The target was a SpoIIAA-like protein from Desulfatibacillum: MGISLDMNEDIGILVVTYLPEPVTPNDLAKQRKMVADALSSSGIQKVLIDASSLLRFPPIVAALEHNEKIAADEKLKTIKYAVLCSSLGQDERSLETTGINRGIYLKCFSSRKDALSWLVEKQEK

The starting binder was a nanobody (VHH) of 118 residues: EVQLVESGGGLVQPGGSLRLSCAASGYTSGISIMGWYRQAPGKGREFVAAIIDGEVEVYADSVKGRFTISRDNSKNTVYLQMNSLRAEDTAVYYCAAARGFDPDDRYWGQGTQVTVSS

Co-folded model of the target and the binder:
């Protein structure tokens, strides 16, 4: 399994860390289940997706399908997501745009500090 | 092997101020989160504030606008400035430090009593 979870219920952040391996659609589905299960056992509303170690972004079709599944999930759709990437290219921006268009509160970053700062800001939307 | 020592607790009237300090010593390499928790008599330990990576401040809703967390990088010390204190802020305040978001790596101080009494 290519991810690890670290949860701090007091700070209110779940950190999902991807290993430096290719990410398959099955990996994304497992991530959704693991995250949903973790969130169901807590009051956490903020998730940091640390994808900074991935050698390449998941195939765009898989990423778009992932967003559709998040938007359809009663728990996952309410969460604020900061996605930390190694760079901000067209695929990362497409993930952001398609997520926002489906009502997902999501933003991509190439800086861990910026991702965390945005994530802990008071929600304005 | 991290030791955390709190100081600055005491008795104060409602509306008053106190400044807590927490000095970290020992093997402090890799500590990225430092913060404060509190425990009132008969209640569970409650998160108060944390500073992540020495820059990102997080506060519990009950203390936002009244409490400010800060860090002195040269001394491995964090501070909690507590203003506009209320009776419900009465608790033992504990410093905590962690090397990341993993709760198993947290270190705790001995606690310092803060009493807000009219």
């Amino acid at each position: 399994m290519g991810i690890s979870l670290d949860m701090n219920e007091d700070i209110g952040i779940l950190v999902v860390t991807y290993l430096p391996e290719p990410v398959t659609p099955n990996d994304l589905a497992k991530q959704r289940k693991m995250v949903a299960d973790a969130l169901s056992s807590s009051g956490i509303q903020k998730v940091l997706i640390d994808a900074s170690s991935l050698l390449r972004f998941p195939p765009i079709v898989a990423a778009l399908e992932h967003n559709e599944k998040i938007a359809a999930d009663e728990k996952l759709k309410t969460i604020k997501y900061a996605v930390l990437c190694s760079s901000l290219g067209q695929d990362e921006r497409s993930l952001e745009t398609t997520g926002i268009n489906r009502g997902i509160y999501l933003k991509c970053f190439s800086s861990r500090k910026d991702a965390l700062s945005w994530l802990v800001e008071k929600q304005e939307k | 092997e991290v030791q955390l020592v709190e100081s600055g607790g005491g008795l104060v009237q409602p509306g008053g101020s106190l400044r807590l300090s927490c000095a970290a010593s020992g093997y402090t390499s890799g500590i990225s989160i430092m913060g404060w928790y509190r425990q009132a008599p008969g209640k569970g330990r409650e998160f108060v504030a944390a500073i992540i990576d020495g820059e990102v401040e997080v506060y519990a809703d009950s203390v936002k606008g009244r409490f400010t967390i800060s860090r002195d990088n040269s001394k491995n010390t964090v501070y909690l400035q507590m203003n506009s204190l209320r009776a419900e802020d009465t608790a033992v305040y504990y410093c905590a430090a962690a090397r990341g978001f993993d709760p198993d790596d947290r270190y705790w101080g001995q606690g310092t009593q803060v009493t807000v009494s009219s």

The site on the target joined strand residues (Asp6, Met7, Asn8, Ile13 and Val15), the loop between them (Glu9, Asp10 and Ile11) and a helical face (Arg112, Lys113, Leu116, Ser117 and Val120). All structures, contacts and outcomes here were computed, and statements about binding describe the predicted quality of the interface, untested by experiment.

Each design was made from the best one so far, called the parent sequence. Edited residues always belong to the binder, and numbering runs sequentially along each chain rather than following an antibody scheme.

## Design 1: Ile52 to Tyr

Ile52 in CDR2, which rested against the target's Ile11, was changed to Tyr. The edit was predicted to render the binder less sticky toward the target and was dropped. The variant could not be placed reliably, so its contacts were unknown. A long aromatic side chain may have been too large for the space beside Ile11.

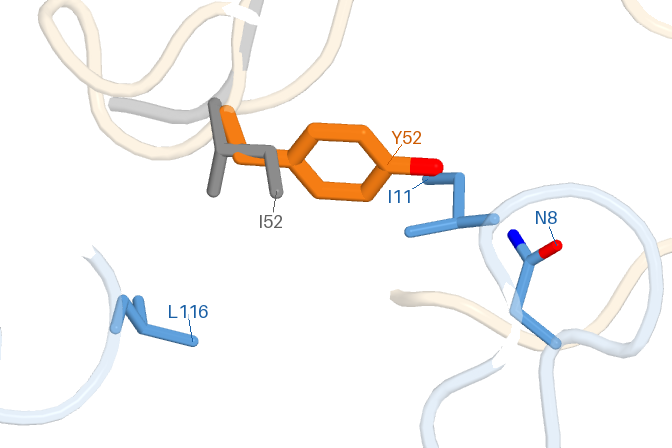
Ile52 to Tyr laid onto the parent's pose, with the old side chain gray, the new one orange and target Asn8, Ile11 and Leu116 blue. Dashes in these pictures mark polar contacts in a single prediction; the text goes by what most predictions agree on, which may be fewer bonds.

## Design 2: Phe101 to Tyr

Phe101 to Tyr added a hydroxyl to a CDR3 ring that lay on the target's Ile11, Ile13 and Val15. Judged against the parent sequence, the variant's predicted hold was looser. No dependable pose emerged, but a hydroxyl is costly to bury and plausibly suited this nonpolar patch poorly.

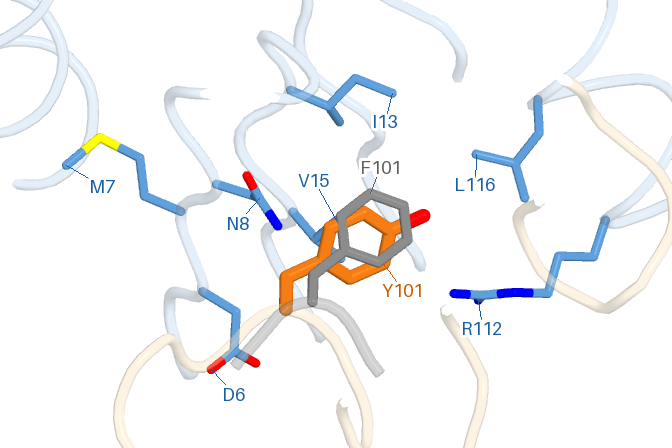
Phe101 to Tyr among target residues including Ile13, Val15 and Arg112.

## Design 3: Ala98 to Leu

Ala98 in CDR3, which had no consistent contact with the target, became Leu. In predicted binding, this made the design superior to the parent sequence, and the edit was carried forward. Leu98 only grazed the target's Asn8. The larger side chain may have filled space or supported CDR3, since so light a contact explained little.

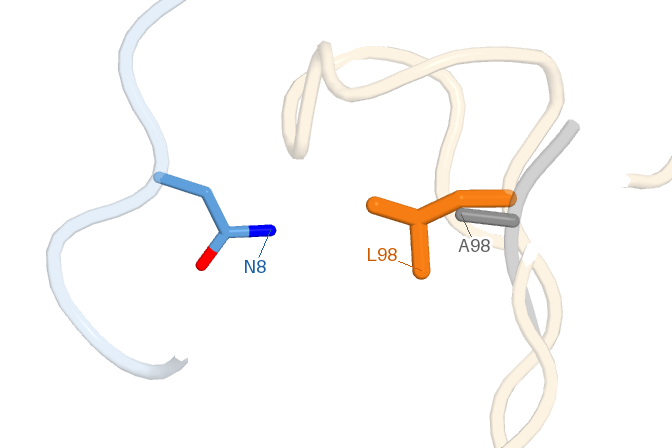
Ala98 to Leu beside target Asn8.

## Design 4: Ala50 to Tyr and Glu55 to Tyr

Ala50 and Glu55, both in CDR2, were each changed to Tyr. Ala50 had brushed the target's Ile11, while Glu55 had lain against the target's Lys113 and formed a salt bridge with it. The pair rendered the modelled binder far less sticky and was discarded. There was no trustworthy pose. Crowding near Ile11 or loss of the charge pair could have contributed, but the edits were not separated.

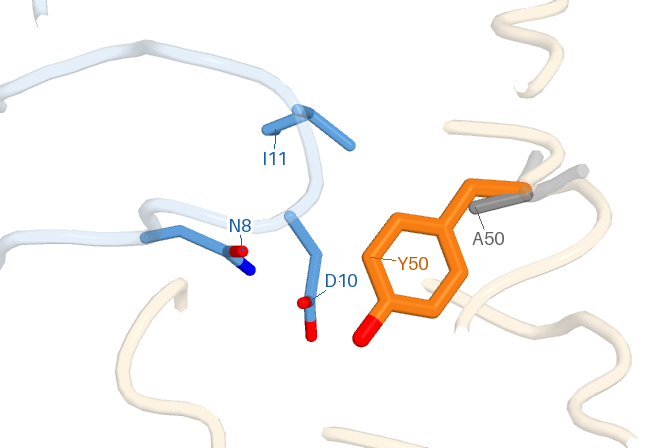
Ala50 to Tyr with target Asn8, Asp10 and Ile11.

## Design 5: Glu55 to Asp

Glu55 to Asp shortened the acidic side chain paired with the target's Lys113. The variant's computed hold was neither clearly firmer nor looser, so the parent sequence stayed. Asp55 kept both the packing and the salt bridge, suggesting that the flexible lysine could accommodate either length.

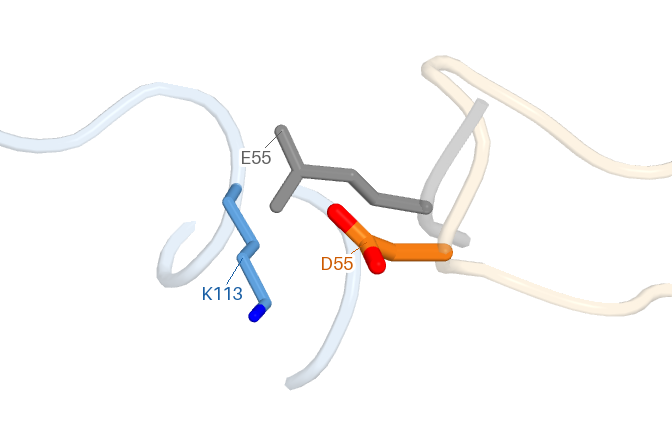
Glu55 to Asp next to target Lys113.

## Design 6: Tyr59 to Ser and Arg99 to Phe

Tyr59 to Ser in CDR2 came with Arg99 to Phe in CDR3. Neither old residue touched the target steadily. The design was predicted to be superior to the parent sequence at binding, and both edits were kept. The new residues made no lasting contact either, so the interface did not explain the gain, and neither edit could be credited alone.

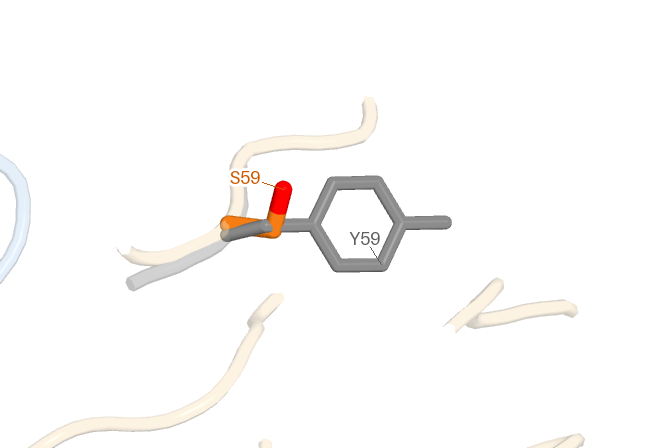
Tyr59 to Ser, with no target residue near enough to draw.

## Design 7: Val58 to Trp and Phe101 to Val

Val58 to Trp enlarged a CDR2 residue that sat against the target's Ile11. Phe101 to Val shrank one that now covered the target's Asn8, Ile13 and Val15 and made a backbone hydrogen bond to Asn8. Together they left the binder far less sticky in the prediction. The complex could not be modelled with confidence. Trp may have overfilled one space while Val underfilled another, though either could have dominated.

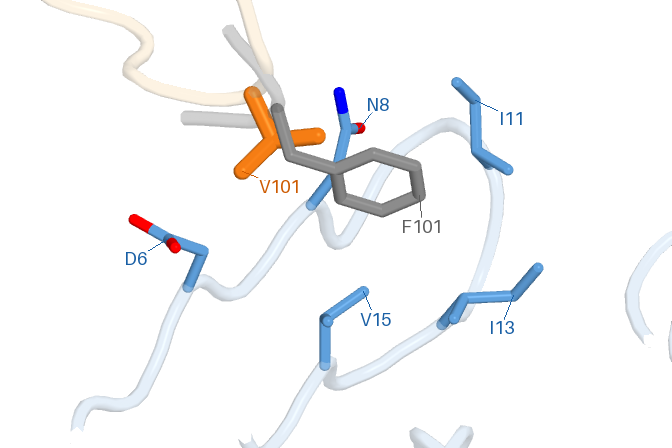
Phe101 to Val laid onto the parent's pose, near target Asn8, Ile13 and Val15.

## Design 8: Phe101 to Ser

Phe101 to Ser removed the ring from the target's Asn8, Ile13 and Val15, with no accompanying edit. Against the parent sequence, the expected hold was far looser. Again no reliable pose was found. A small polar side chain probably could not replace the broad nonpolar surface that Phe laid across the target's strands.

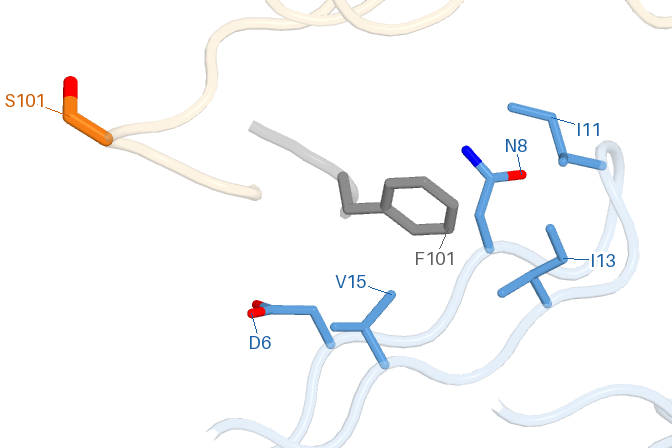
Phe101 to Ser laid onto the parent's pose, near target Asn8, Ile13 and Val15.

## Design 9: Ile33 to Leu

Ile33 in CDR1, another partner of the target's Ile11, became Leu. For binding, the edit made the design inferior to the parent sequence in the prediction. Leu33 still met Ile11, so no lost contact accounted for the result. The two isomers branch at different carbons, and the shape of Ile may have fitted more closely.

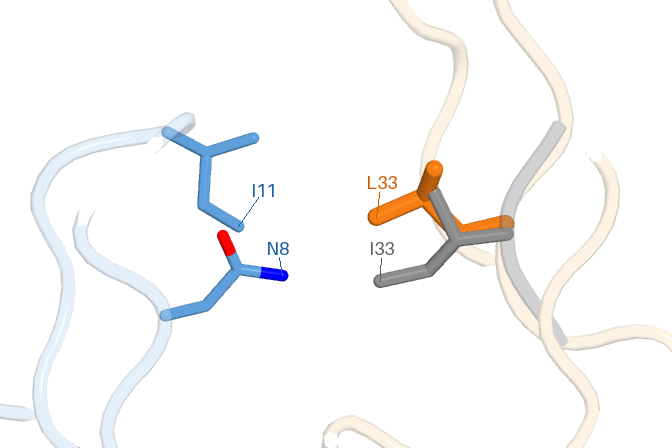
Ile33 to Leu with target Asn8 and Ile11.

## Design 10: Asp104 to Ser

Asp104 to Ser removed a negative charge from a CDR3 position with no persistent target contact. The edit was predicted to render the binder stickier and joined the parent sequence. Ser104 made no steady contact either, but the binder's Val58 gained packing against the target's Val120. The binder may have settled slightly differently, or benefited from carrying less negative charge toward the target's acidic strand and loop.

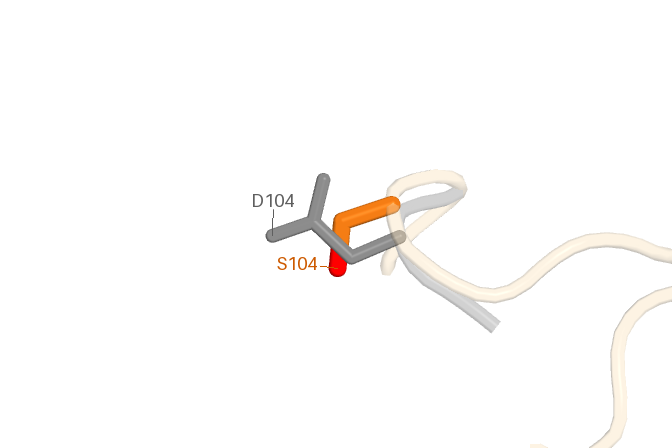
Asp104 to Ser, with no target residue within drawing range.

## Design 11: Asp102 to Tyr

Asp102 in CDR3, which lightly touched the target's Asp6 and Met7, was changed to Tyr. The variant's modelled hold was far looser than that of the parent sequence. Tyr102 packed against Asp6, but the binder's neighbouring Pro103 lost its contact with the target's Asn8. Removing an acid near another acid might have seemed helpful, yet Asp102 may have maintained a loop shape that the bulky ring disturbed.

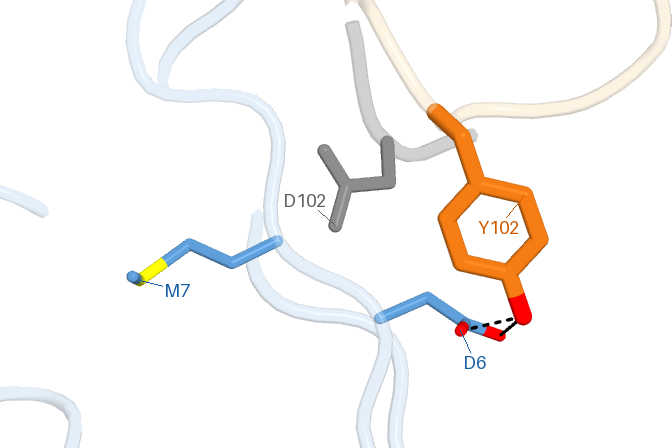
Asp102 to Tyr beside target Asp6 and Met7.

## Design 12: Ile33 to Leu and Asp102 to Ile

Ile33 to Leu, at the contact with the target's Ile11, was combined with Asp102 to Ile, at the fringe of the target's Asp6 and Met7. Predicted binding was far inferior to that of the parent sequence. Both new residues kept the old contacts. Elsewhere, the binder's Phe101 reached target Ile11, while its Val58 lost target Val120. Leu33 had already been unfavourable alone, and the larger drop hinted that a hydrophobic residue at 102 added to the cost.

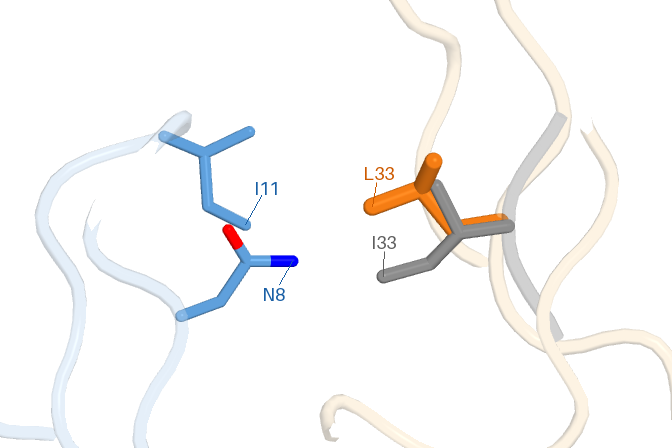
Ile33 to Leu in the paired design, with target Asn8 and Ile11.

## Design 13: Glu57 to Asp and Phe101 to Leu

Glu57 to Asp shortened a CDR2 residue that skimmed the target's Val120, and Phe101 to Leu replaced the ring on the target's Asn8, Ile13 and Val15. The edits were computed to leave the binder far less sticky. Asp57 still skimmed Val120. Leu101 kept the backbone hydrogen bond and met the target's Asp6, Met7, Asn8 and Val15, but no longer Ile13. Poorer coverage of the nonpolar patch was a plausible cause, although Asp57 could not be ruled out.

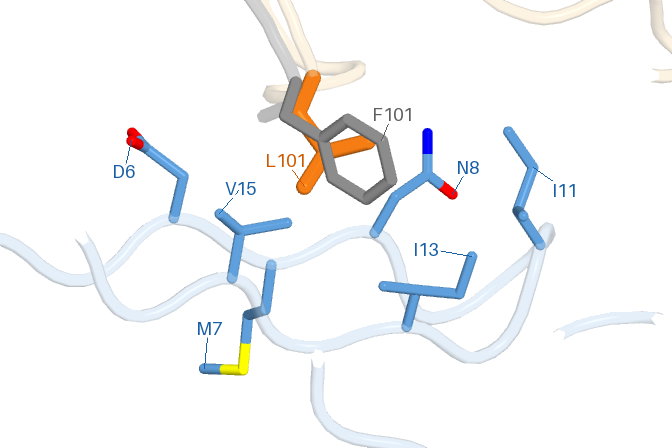
Phe101 to Leu with target Asp6, Met7, Asn8, Ile11, Ile13 and Val15.

## Design 14: Phe101 to Tyr

Phe101 to Tyr was tried on the updated parent sequence, where the ring lay on the target's Asn8, Ile13 and Val15. The predicted hold was looser. Tyr101 kept Ile13, Val15 and the backbone bond to Asn8, and added a hydrogen bond to the target's Arg112. However, it no longer packed against Asn8, and the binder's Val58 came away from the target's Val120. The new bond apparently did not repay the cost of accommodating the hydroxyl.

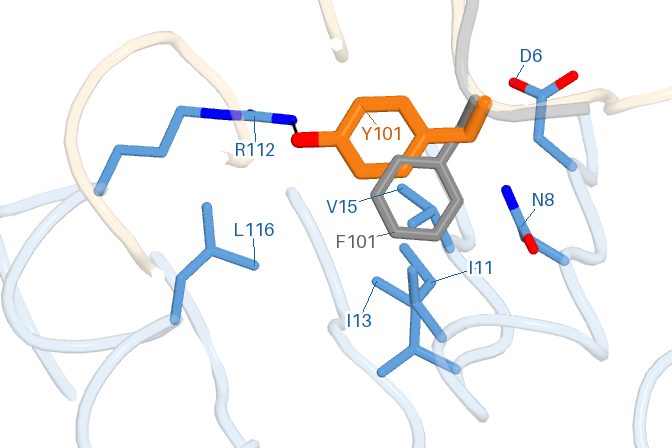
Phe101 to Tyr among target residues including Asn8, Ile13, Val15 and Arg112.

## Design 15: Arg106 to His

Arg106 in CDR3, which formed a salt bridge with the target's Asp10, became His. The design was expected to bind in a way far inferior to the parent sequence. His106 had no stable target contact, probably because it was shorter and mostly uncharged. The binder's Phe101 gained a backbone hydrogen bond to target Asp6 and packing against target Met7, but these seemingly could not replace the salt bridge.

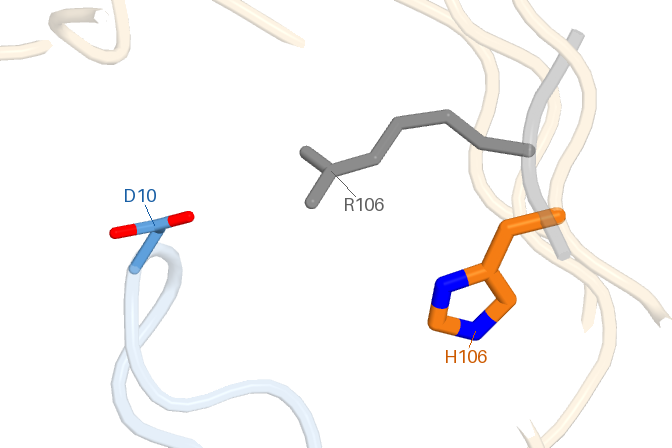
Arg106 to His with target Asp10.

## Design 16: Glu55 to Asn and Pro103 to Leu

Glu55 to Asn was paired with Pro103 to Leu. In this parent sequence, Glu55 leaned on the target's Lys113 without a salt bridge, and Pro103 in CDR3 touched the target's Asn8. The edits rendered the modelled binder stickier, and both were carried forward. Asn55 stayed against Lys113, while Leu103 reached the target's Asp10 as well as Asn8. That wider packing may have helped, but neither edit was tested alone.

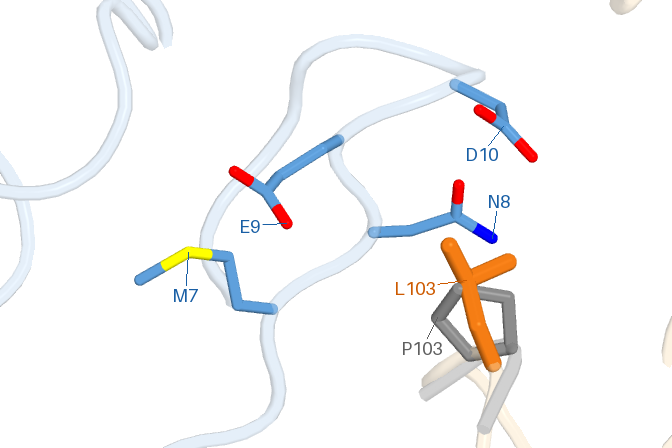
Pro103 to Leu alongside target Met7, Asn8, Glu9 and Asp10.

## Design 17: Asp53 to Val

Asp53 in CDR2, the salt bridge partner of the target's Arg112, was changed to Val. Judged against the parent sequence, the computed hold was far looser. The variant had no convincing pose. Val could offer the arginine neither charge nor a side-chain hydrogen bond, which was the likely cost.

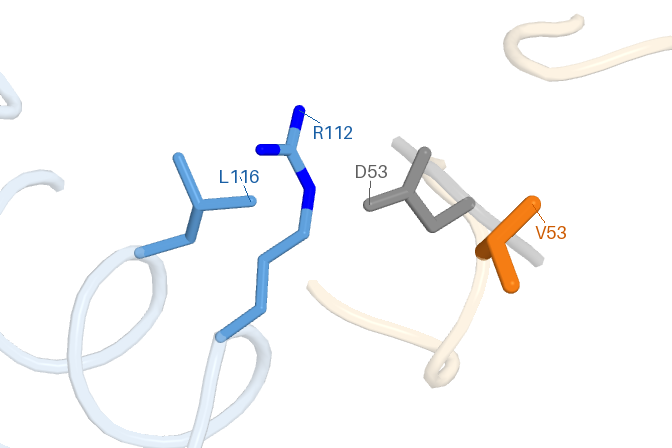
Asp53 to Val laid onto the parent's pose, with target Arg112 and Leu116.

## Design 18: Val56 to Leu and Phe101 to Tyr

Val56 to Leu lengthened a CDR2 residue resting on the target's Lys113 and Leu116. Phe101 to Tyr altered the ring that now spanned the target's Asp6, Asn8, Ile13 and Val15. In predicted binding, the design was far inferior to the parent sequence, and its pose was too uncertain to read. Tyr101 had been unfavourable twice before, and Leu56 may have added crowding against the helix.

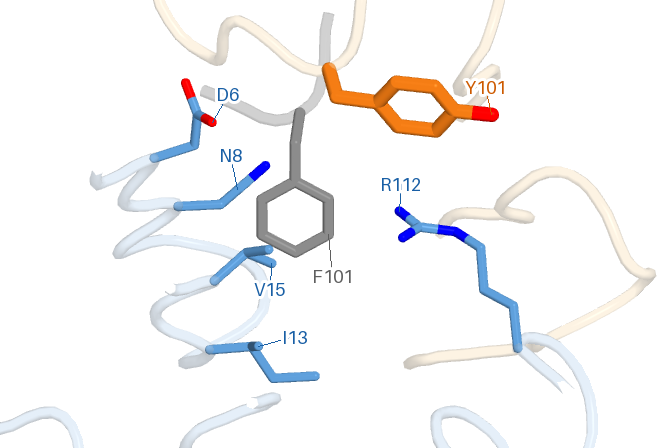
Phe101 to Tyr laid onto the parent's pose, with target Asp6, Asn8, Ile13, Val15 and Arg112.

## The best design and what the predictions favoured

Design 16 was the best overall: EVQLVESGGGLVQPGGSLRLSCAASGYTSGISIMGWYRQAPGKGREFVAAIIDGNVEVSADSVKGRFTISRDNSKNTVYLQMNSLRAEDTAVYYCAALFGFDLSDRYWGQGTQVTVSS

It carried Glu55 to Asn, Tyr59 to Ser, Ala98 to Leu, Arg99 to Phe, Pro103 to Leu and Asp104 to Ser. Its predicted binding was far better than that of the starting nanobody, though confidence in the modelled interface was moderate.

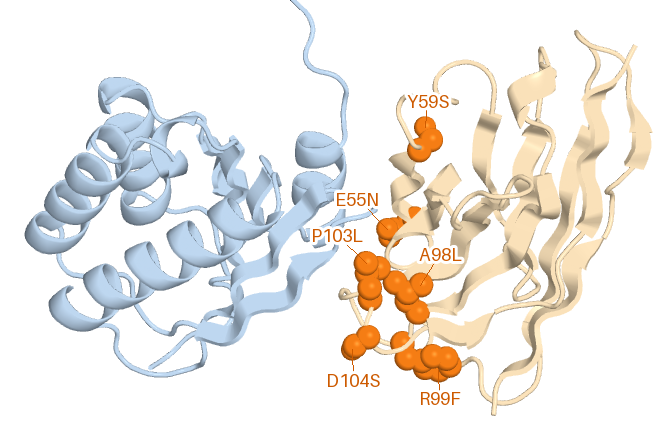
The final complex, with the target pale blue, the binder pale orange and side chains that differ from the start as orange spheres.

The predictions favoured a close nonpolar fit around the target's Ile11, supplied by the binder's Ile33, Phe47, Ile52 and Val58, with Val56 and Val58 meeting the helix. Designs that put larger aromatics at binder positions 50, 52 or 58 all fared worse, two of them alongside another edit, and even Leu at 33 was disfavoured. Over the target's Ile13 and Val15, the preferred residue was Phe101, and every design with a smaller or more polar replacement lost ground.

The predictions also favoured opposite charges at the salt bridges: binder Asp53 facing target Arg112, and binder Arg106 facing target Asp10, which also took a hydrogen bond from the framework's Tyr37. The binder's Asp102 was best not replaced by a bulky or hydrophobic residue, despite lying near the target's Asp6, whereas position 55 accepted Glu, Asp or Asn. The predicted gains came from designs that left the central contacts in place and edited their surroundings, each including a change in CDR3 near Phe101.